Designing a minibinder for an ArsR family transcriptional regulator

Target, an ArsR family transcriptional regulator: MVVDEGVEEAEARTDRLFQALADTTRRDILRRCVREDLSVSRLAEAYPMSFAAVQKHVAVLQRAGLVVKERRGREQLVRADPDALGRARRALDGLEAAWRGRVERMSGLLAEAPETESEAQQSTEGRSR

Starting binder: MDAILKYLQEKSPNPEAVRKAYNAVKEGKGDDEAIKFLFKIAGEYDPDAAAMLISLILLVILS

Backbone model:
Amino acid sequence: MVVDEGVEEAEARTDRLFQALADTTRRDILRRCVREDLSVSRLAEAYPMSFAAVQKHVAVLQRAGLVVKERRGREQLVRADPDALGRARRALDGLEAAWRGRVERMSGLLAEAPETESEAQQSTEGRSR
Amino acid sequence: MDAILKYLQEKSPNPEAVRKAYNAVKEGKGDDEAIKFLFKIAGEYDPDAAAMLISLILLVILS
């Protein structure tokens, strides 16, 4: 029996990302860490909560892969994962292009005649149906 | 006009609730319940849509 491990891992990663981002404080922490490397101590100074509470938020972000901790001397710095930014941007760009093409075909007056395999032009909109 | 919004509205029996939640999230004002609501719709019908919603949330955070 073969289990589809790739699909289950992707869904688990998606769920961890969702849970990490479903909290206003964690979204703000992530925003700060994108702009600069901040120690956990500096992050804790920015919020009206305990150091331990801030560490728990950072741990959730780290488990989701959104930040990493790097030791620099006696400090631990929190960095945002730049690869996550690139993936998010590329995914959104791809979705919009695909949906824009679908919307244009549906909103065109009358639907096209039965589809053909004609590929007359290159575009980011769908090329055939 | 957003392709994700239109898709989620077509998959939900309550397109106005979807619009309100989506706009709140896009403006950075979505509470945790709005995010959970949209994610359930996206993940129930199209796992790729769920990932793209997460990407939208990240882009809003980072802009």

All structures and binding outcomes here are computed predictions, not laboratory measurements.

1. The starting binder is the first template. Its Met52 touches target Leu95, its Ile54 target Thr14 and Leu17, and its Ile61 target Arg27, Leu30 and Arg31. Would ordering M52L, I54R and I61L give me a better binder? Prediction: No, a far worse one. No reliable complex emerges. Arginine against a largely nonpolar surface is the likeliest culprit, though no edit is tested alone.

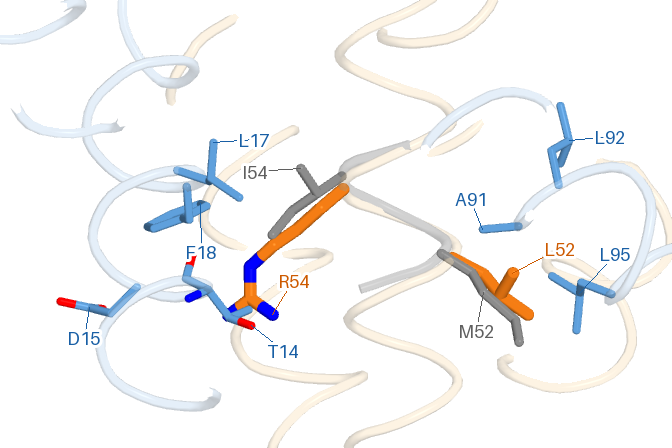
I54R and M52L near target Thr14, Leu17 and Leu95, with old side chains gray, new ones orange and target residues blue. The close-ups each come from a single predicted structure, whose polar contacts are dashed; a bond that most other predictions lack is treated as absent in the text.

2. Binder Ala3 touches target Trp99, Asp32 forms a salt bridge with target Arg27, and Ile35 meets target Phe18, Ala22 and Arg27. True or false: with A3R, D32F and I35V, the binder no longer binds as well as the template? Prediction: True, it binds far less well. Its placement is uncertain, and losing the charge pair may contribute.

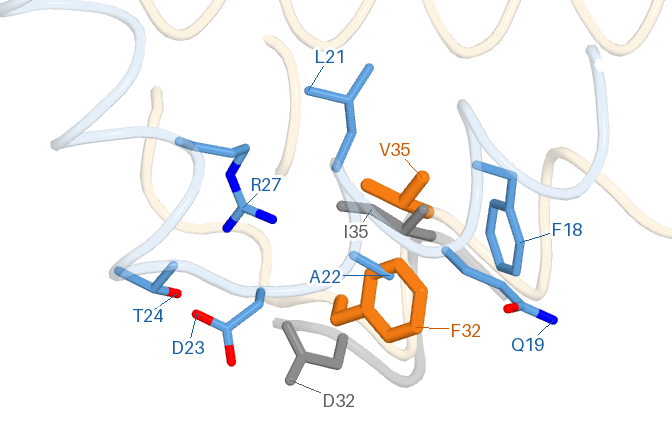
D32F and I35V beside target Phe18, Ala22 and Arg27.

3. Binder Asp31 has no lasting contact, Phe39 rests on target Thr14 and Phe18, and Leu59 on target Arg89 and Leu92. Do D31S, F39Y and L59Y hurt binding? Prediction: No, they help greatly, and this becomes the template. Ser31 grazes target Arg27, Tyr39 keeps both partners, and Tyr59 only brushes target Arg89. Elsewhere, binder Pro47 and Met52 gain target Glu11 and Glu96, respectively. The binder may seat better overall, but no single edit can take credit.

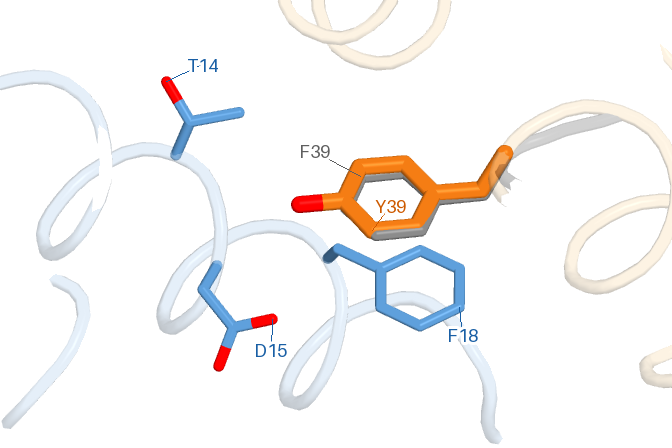
F39Y beside target Thr14, Asp15 and Phe18.

4. Binder Asp32 now hydrogen-bonds to target Thr24 besides pairing with target Arg27, while Tyr39 and Ile54 share target Thr14 and Phe18. Does the D32E, Y39F and I54F variant retain, exceed or fall short of the template's binding? Prediction: It falls far short. No dependable arrangement is found. The longer acid and the ring at 54 may overfill closely fitted sites.

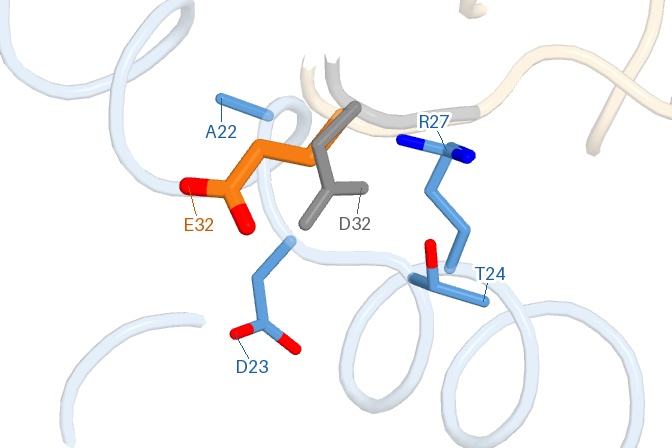
D32E near target Asp23, Thr24 and Arg27.

5. Binder Ile4 skims target Trp99, Pro15 has no regular partner, and Ile35 lies against target Phe18, Ala22 and Arg27. Will I4L, P15L and I35D let the binder engage more strongly? Prediction: No, far less strongly. The complex is unresolved, plausibly because burying aspartate beside an aromatic ring costs it its surrounding water.

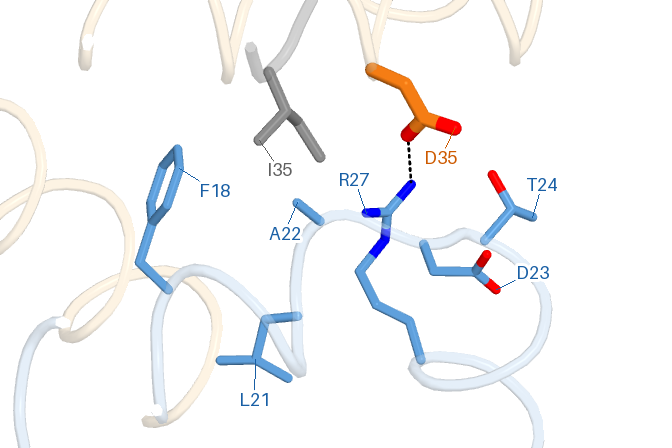
I35D near target Phe18, Ala22 and Arg27.

6. Binder Tyr7 touches target Trp99, Ser12 has no stable contact, and Asp48 meets target Leu95 and Trp99 while pairing with target Arg102. Would ordering Y7K, S12N and D48K give me a better binder? Prediction: No, a worse one. Lys7 still reaches target Trp99, but Lys48 only grazes target Leu95. Target Arg102 loses its salt bridges to binder positions 46 and 48, suggesting that positive charge is unwelcome here.

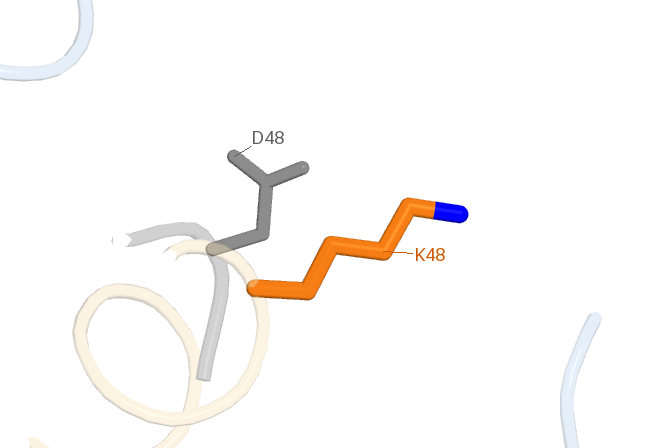
D48K, with no target residue near enough to draw.

7. Binder Pro13 lacks a steady partner, Asp46 contacts target Trp99 and Arg102, and Ile54 covers target Thr14, Leu17 and Phe18. True or false: with P13R, D46N and I54K, binding drops below the template's? Prediction: True, by a wide margin. No trustworthy structure results. As in round 1, charge at 54 probably disrupts nonpolar packing, and neutral Asn46 cannot form a salt bridge.

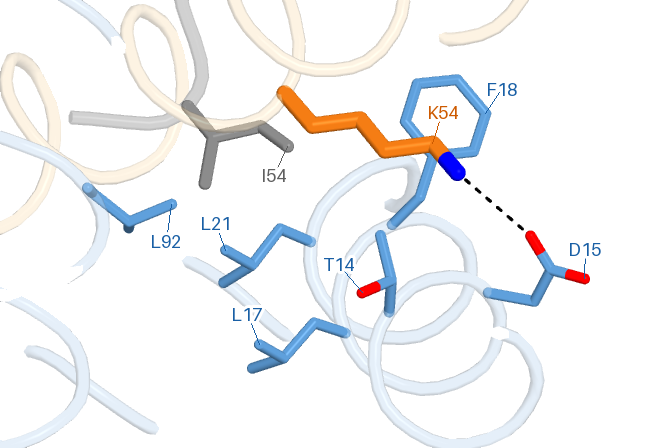
I54K near target Thr14, Leu17 and Phe18.

8. Binder Glu16 makes no persistent contact, Asp32 bonds to target Thr24 and Arg27, and Leu62 touches target Val34 and Leu85. Do E16N, D32Y and L62Q hurt binding? Prediction: Yes, severely. The new contacts are uncertain, but the variant presumably sacrifices both a polar anchor and a hydrophobic one.

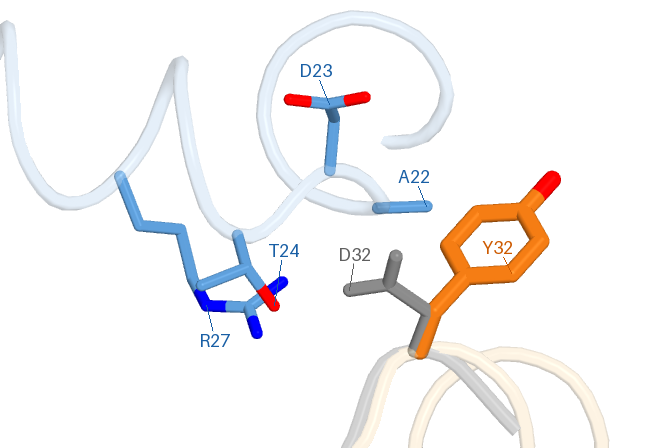
D32Y beside target Asp23, Thr24 and Arg27.

9. Binder Ala49 sits against target Trp99, and Ile57 against target Leu21. Does the A49F and I57E variant retain, exceed or fall short of the template's binding? Prediction: It falls far short. It has no convincing placement. Phenylalanine may crowd the tryptophan, and glutamate is a poor partner for leucine.

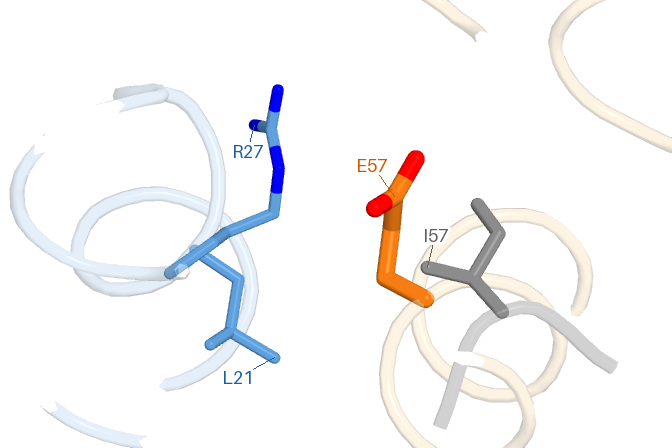
I57E near target Leu21 and Arg27.

10. Binder Tyr39 touches target Thr14 and Phe18, Asp48 pairs with target Arg102, and Ala51 meets target Leu95. Will Y39F, D48W and A51P let the binder engage more strongly? Prediction: No, much less strongly. Phe39 keeps only target Phe18, Trp48 touches target Val7, Leu95 and Trp99, and Pro51 adds target Thr14. The lost salt bridge and a proline, which cannot donate a helical hydrogen bond, may outweigh the added packing.

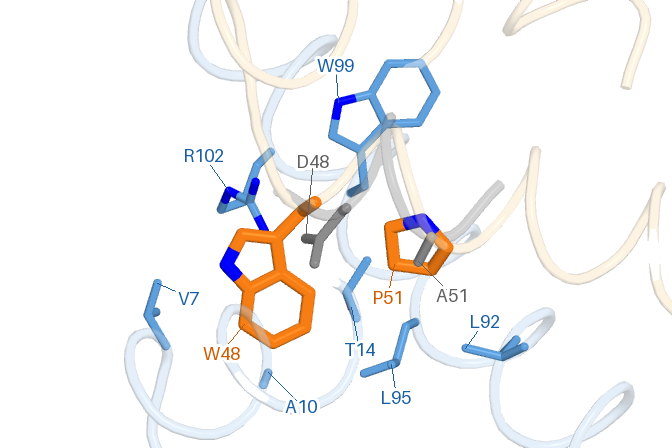
D48W and A51P near target Val7, Thr14, Leu95 and Trp99.

11. Binder Tyr39 lies on target Thr14 and Phe18, Pro47 on target Glu11, and Asp48 beside target Leu95, Trp99 and Arg102. Would ordering Y39K, P47L and D48M give me a better binder? Prediction: No, a much worse one. Without a reliable complex, lost aromatic packing and lost charge pairing are only plausible explanations.

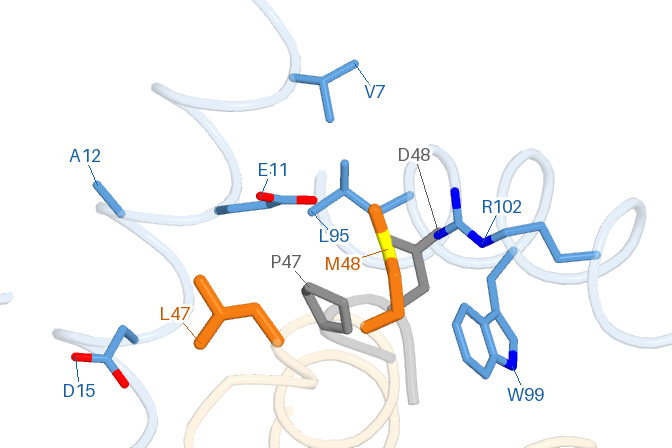
D48M and P47L near target Glu11, Leu95 and Arg102.

12. Binder Met1 brushes target Arg100, Tyr7 touches target Trp99, and Asp48 pairs with target Arg102. True or false: with M1V, Y7D and D48Y, the binder no longer matches the template? Prediction: True, it binds far less well. Val1 has no lasting contact, Asp7 keeps target Trp99, and Tyr48 meets target Leu95, Ala98 and Trp99. The salt bridge disappears and binder Leu62 leaves target Leu85, so both ends of the helix may suffer.

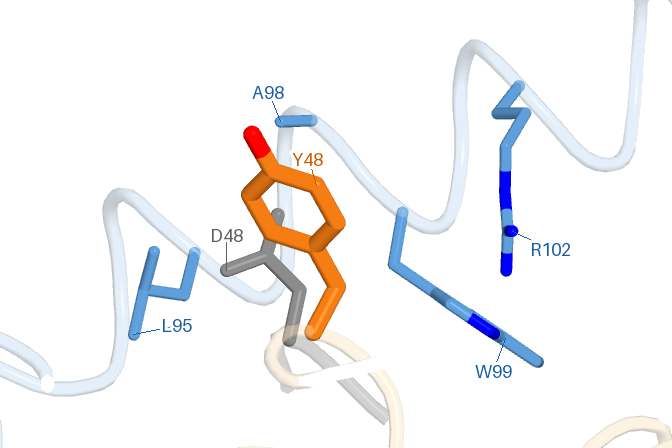
D48Y beside target Leu95, Ala98, Trp99 and Arg102.

13. Binder Asn14 has no consistent partner, Ile57 touches target Leu21, and Leu62 target Val34 and Leu85. Do N14T, I57Y and L62E hurt binding? Prediction: Yes, greatly. No clear binding mode appears. Together with rounds 8 and 9, this suggests that positions 57 and 62 prefer aliphatic side chains.

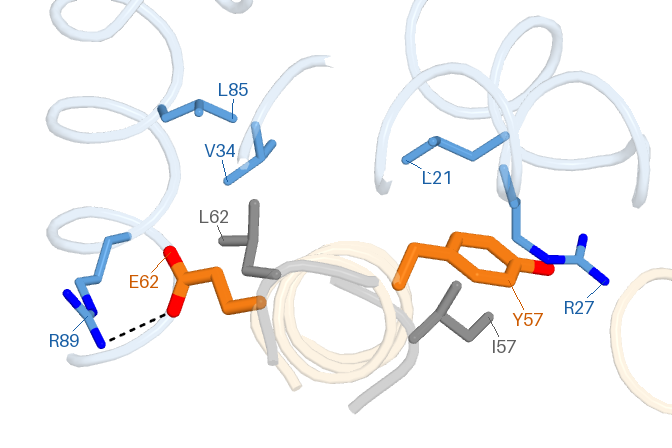
L62E and I57Y near target Leu21, Val34 and Leu85.

14. Binder Lys11 and Ala17 make no sustained contact, and Tyr59 grazes target Arg89. Does the K11V, A17L and Y59L variant retain, exceed or fall short of the template's binding? Prediction: It exceeds it and becomes the template. Binder Val11 and Leu17 gain no partners, while Leu59 settles against target Arg89 and Leu92. That restored packing is the likeliest cause, so round 3 may have succeeded despite L59Y.

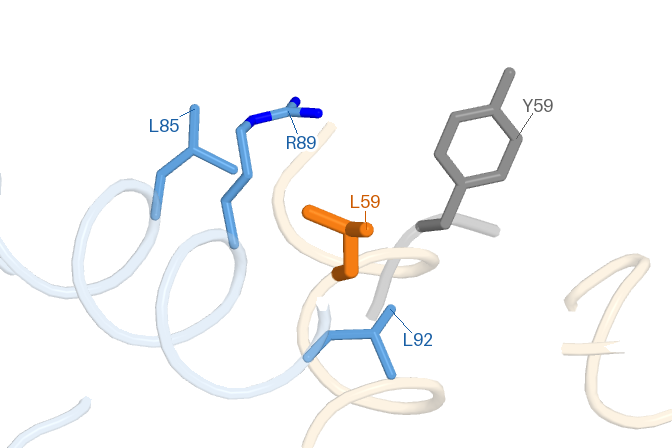
Y59L beside target Leu85, Arg89 and Leu92.

15. Binder Gly30 makes a backbone hydrogen bond to target Arg27, Asp48 now touches only target Leu95, and Leu62 meets target Leu30, Ala84 and Leu85. Will G30D, D48L and L62F let the binder engage more strongly? Prediction: No, far less strongly. Asp30 forms salt bridges with target Arg27 and Arg31, Leu48 adds target Arg102, and Phe62 adds target Val34 and Ala80. Binder Asp32 loses target Ala22, but the contacts do not readily explain so large a drop.

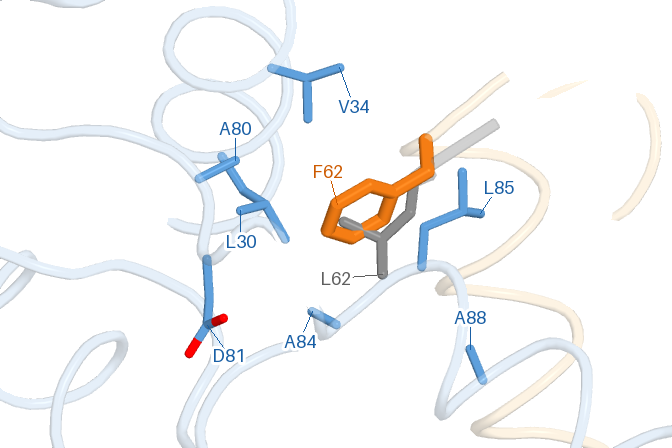
L62F among target Leu30, Val34, Ala80, Ala84 and Leu85.

16. Binder Gly30 bonds through its backbone to target Arg27, and Leu56 just reaches target Leu92. Would ordering G30A and L56V give me a better binder? Prediction: Yes, a better one, and both edits are kept. Ala30 preserves the hydrogen bond, and Val56 rests more fully on target Leu92. A stiffer loop, closer packing or both could be responsible.

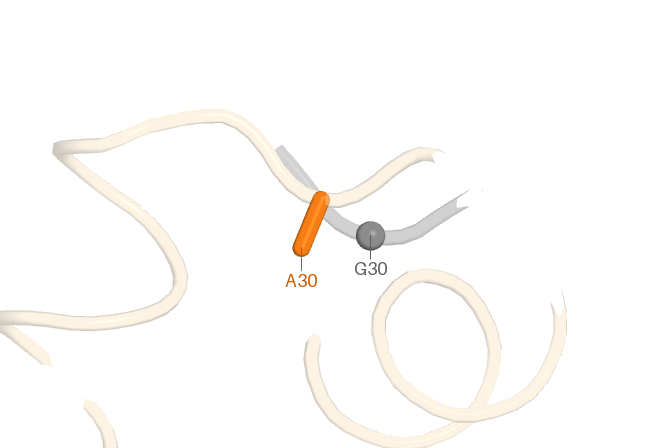
G30A, with no target residue close enough to show.

The best design carries K11V, A17L, G30A, D31S, F39Y and L56V, and is predicted to bind far better than the start: MDAILKYLQEVSPNPELVRKAYNAVKEGKASDEAIKFLYKIAGEYDPDAAAMLISVILLVILS

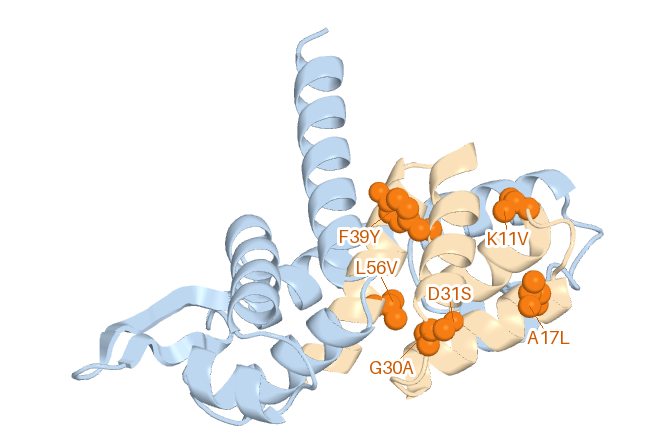
The final complex, with the target pale blue, the binder pale orange and side chains that differ from the start as orange spheres.

The predictions favor an aliphatic helix face: binder Ile54, Ile57 and Leu58 over the target's Leu17, Phe18 and Leu21 patch, binder Val56 and Leu59 against target Leu92, and binder Ile61 and Leu62 around target Leu30. Alongside it, they favor nonpolar Ile35 and aromatic Tyr39 on target Phe18, with binder Ala3, Tyr7 and Met52 around target Trp99.

They also favor short acids nearby: binder Asp32 at target Thr24 and Arg27, and binder Asp46 and Asp48 near target Arg102. Variants with charge at 35, 54 or 57, a polar or aromatic residue at 62, or a replacement for any of those aspartates all have weaker predicted binding, even when they add contacts. Because the edits come in groups, each of these preferences remains an inference.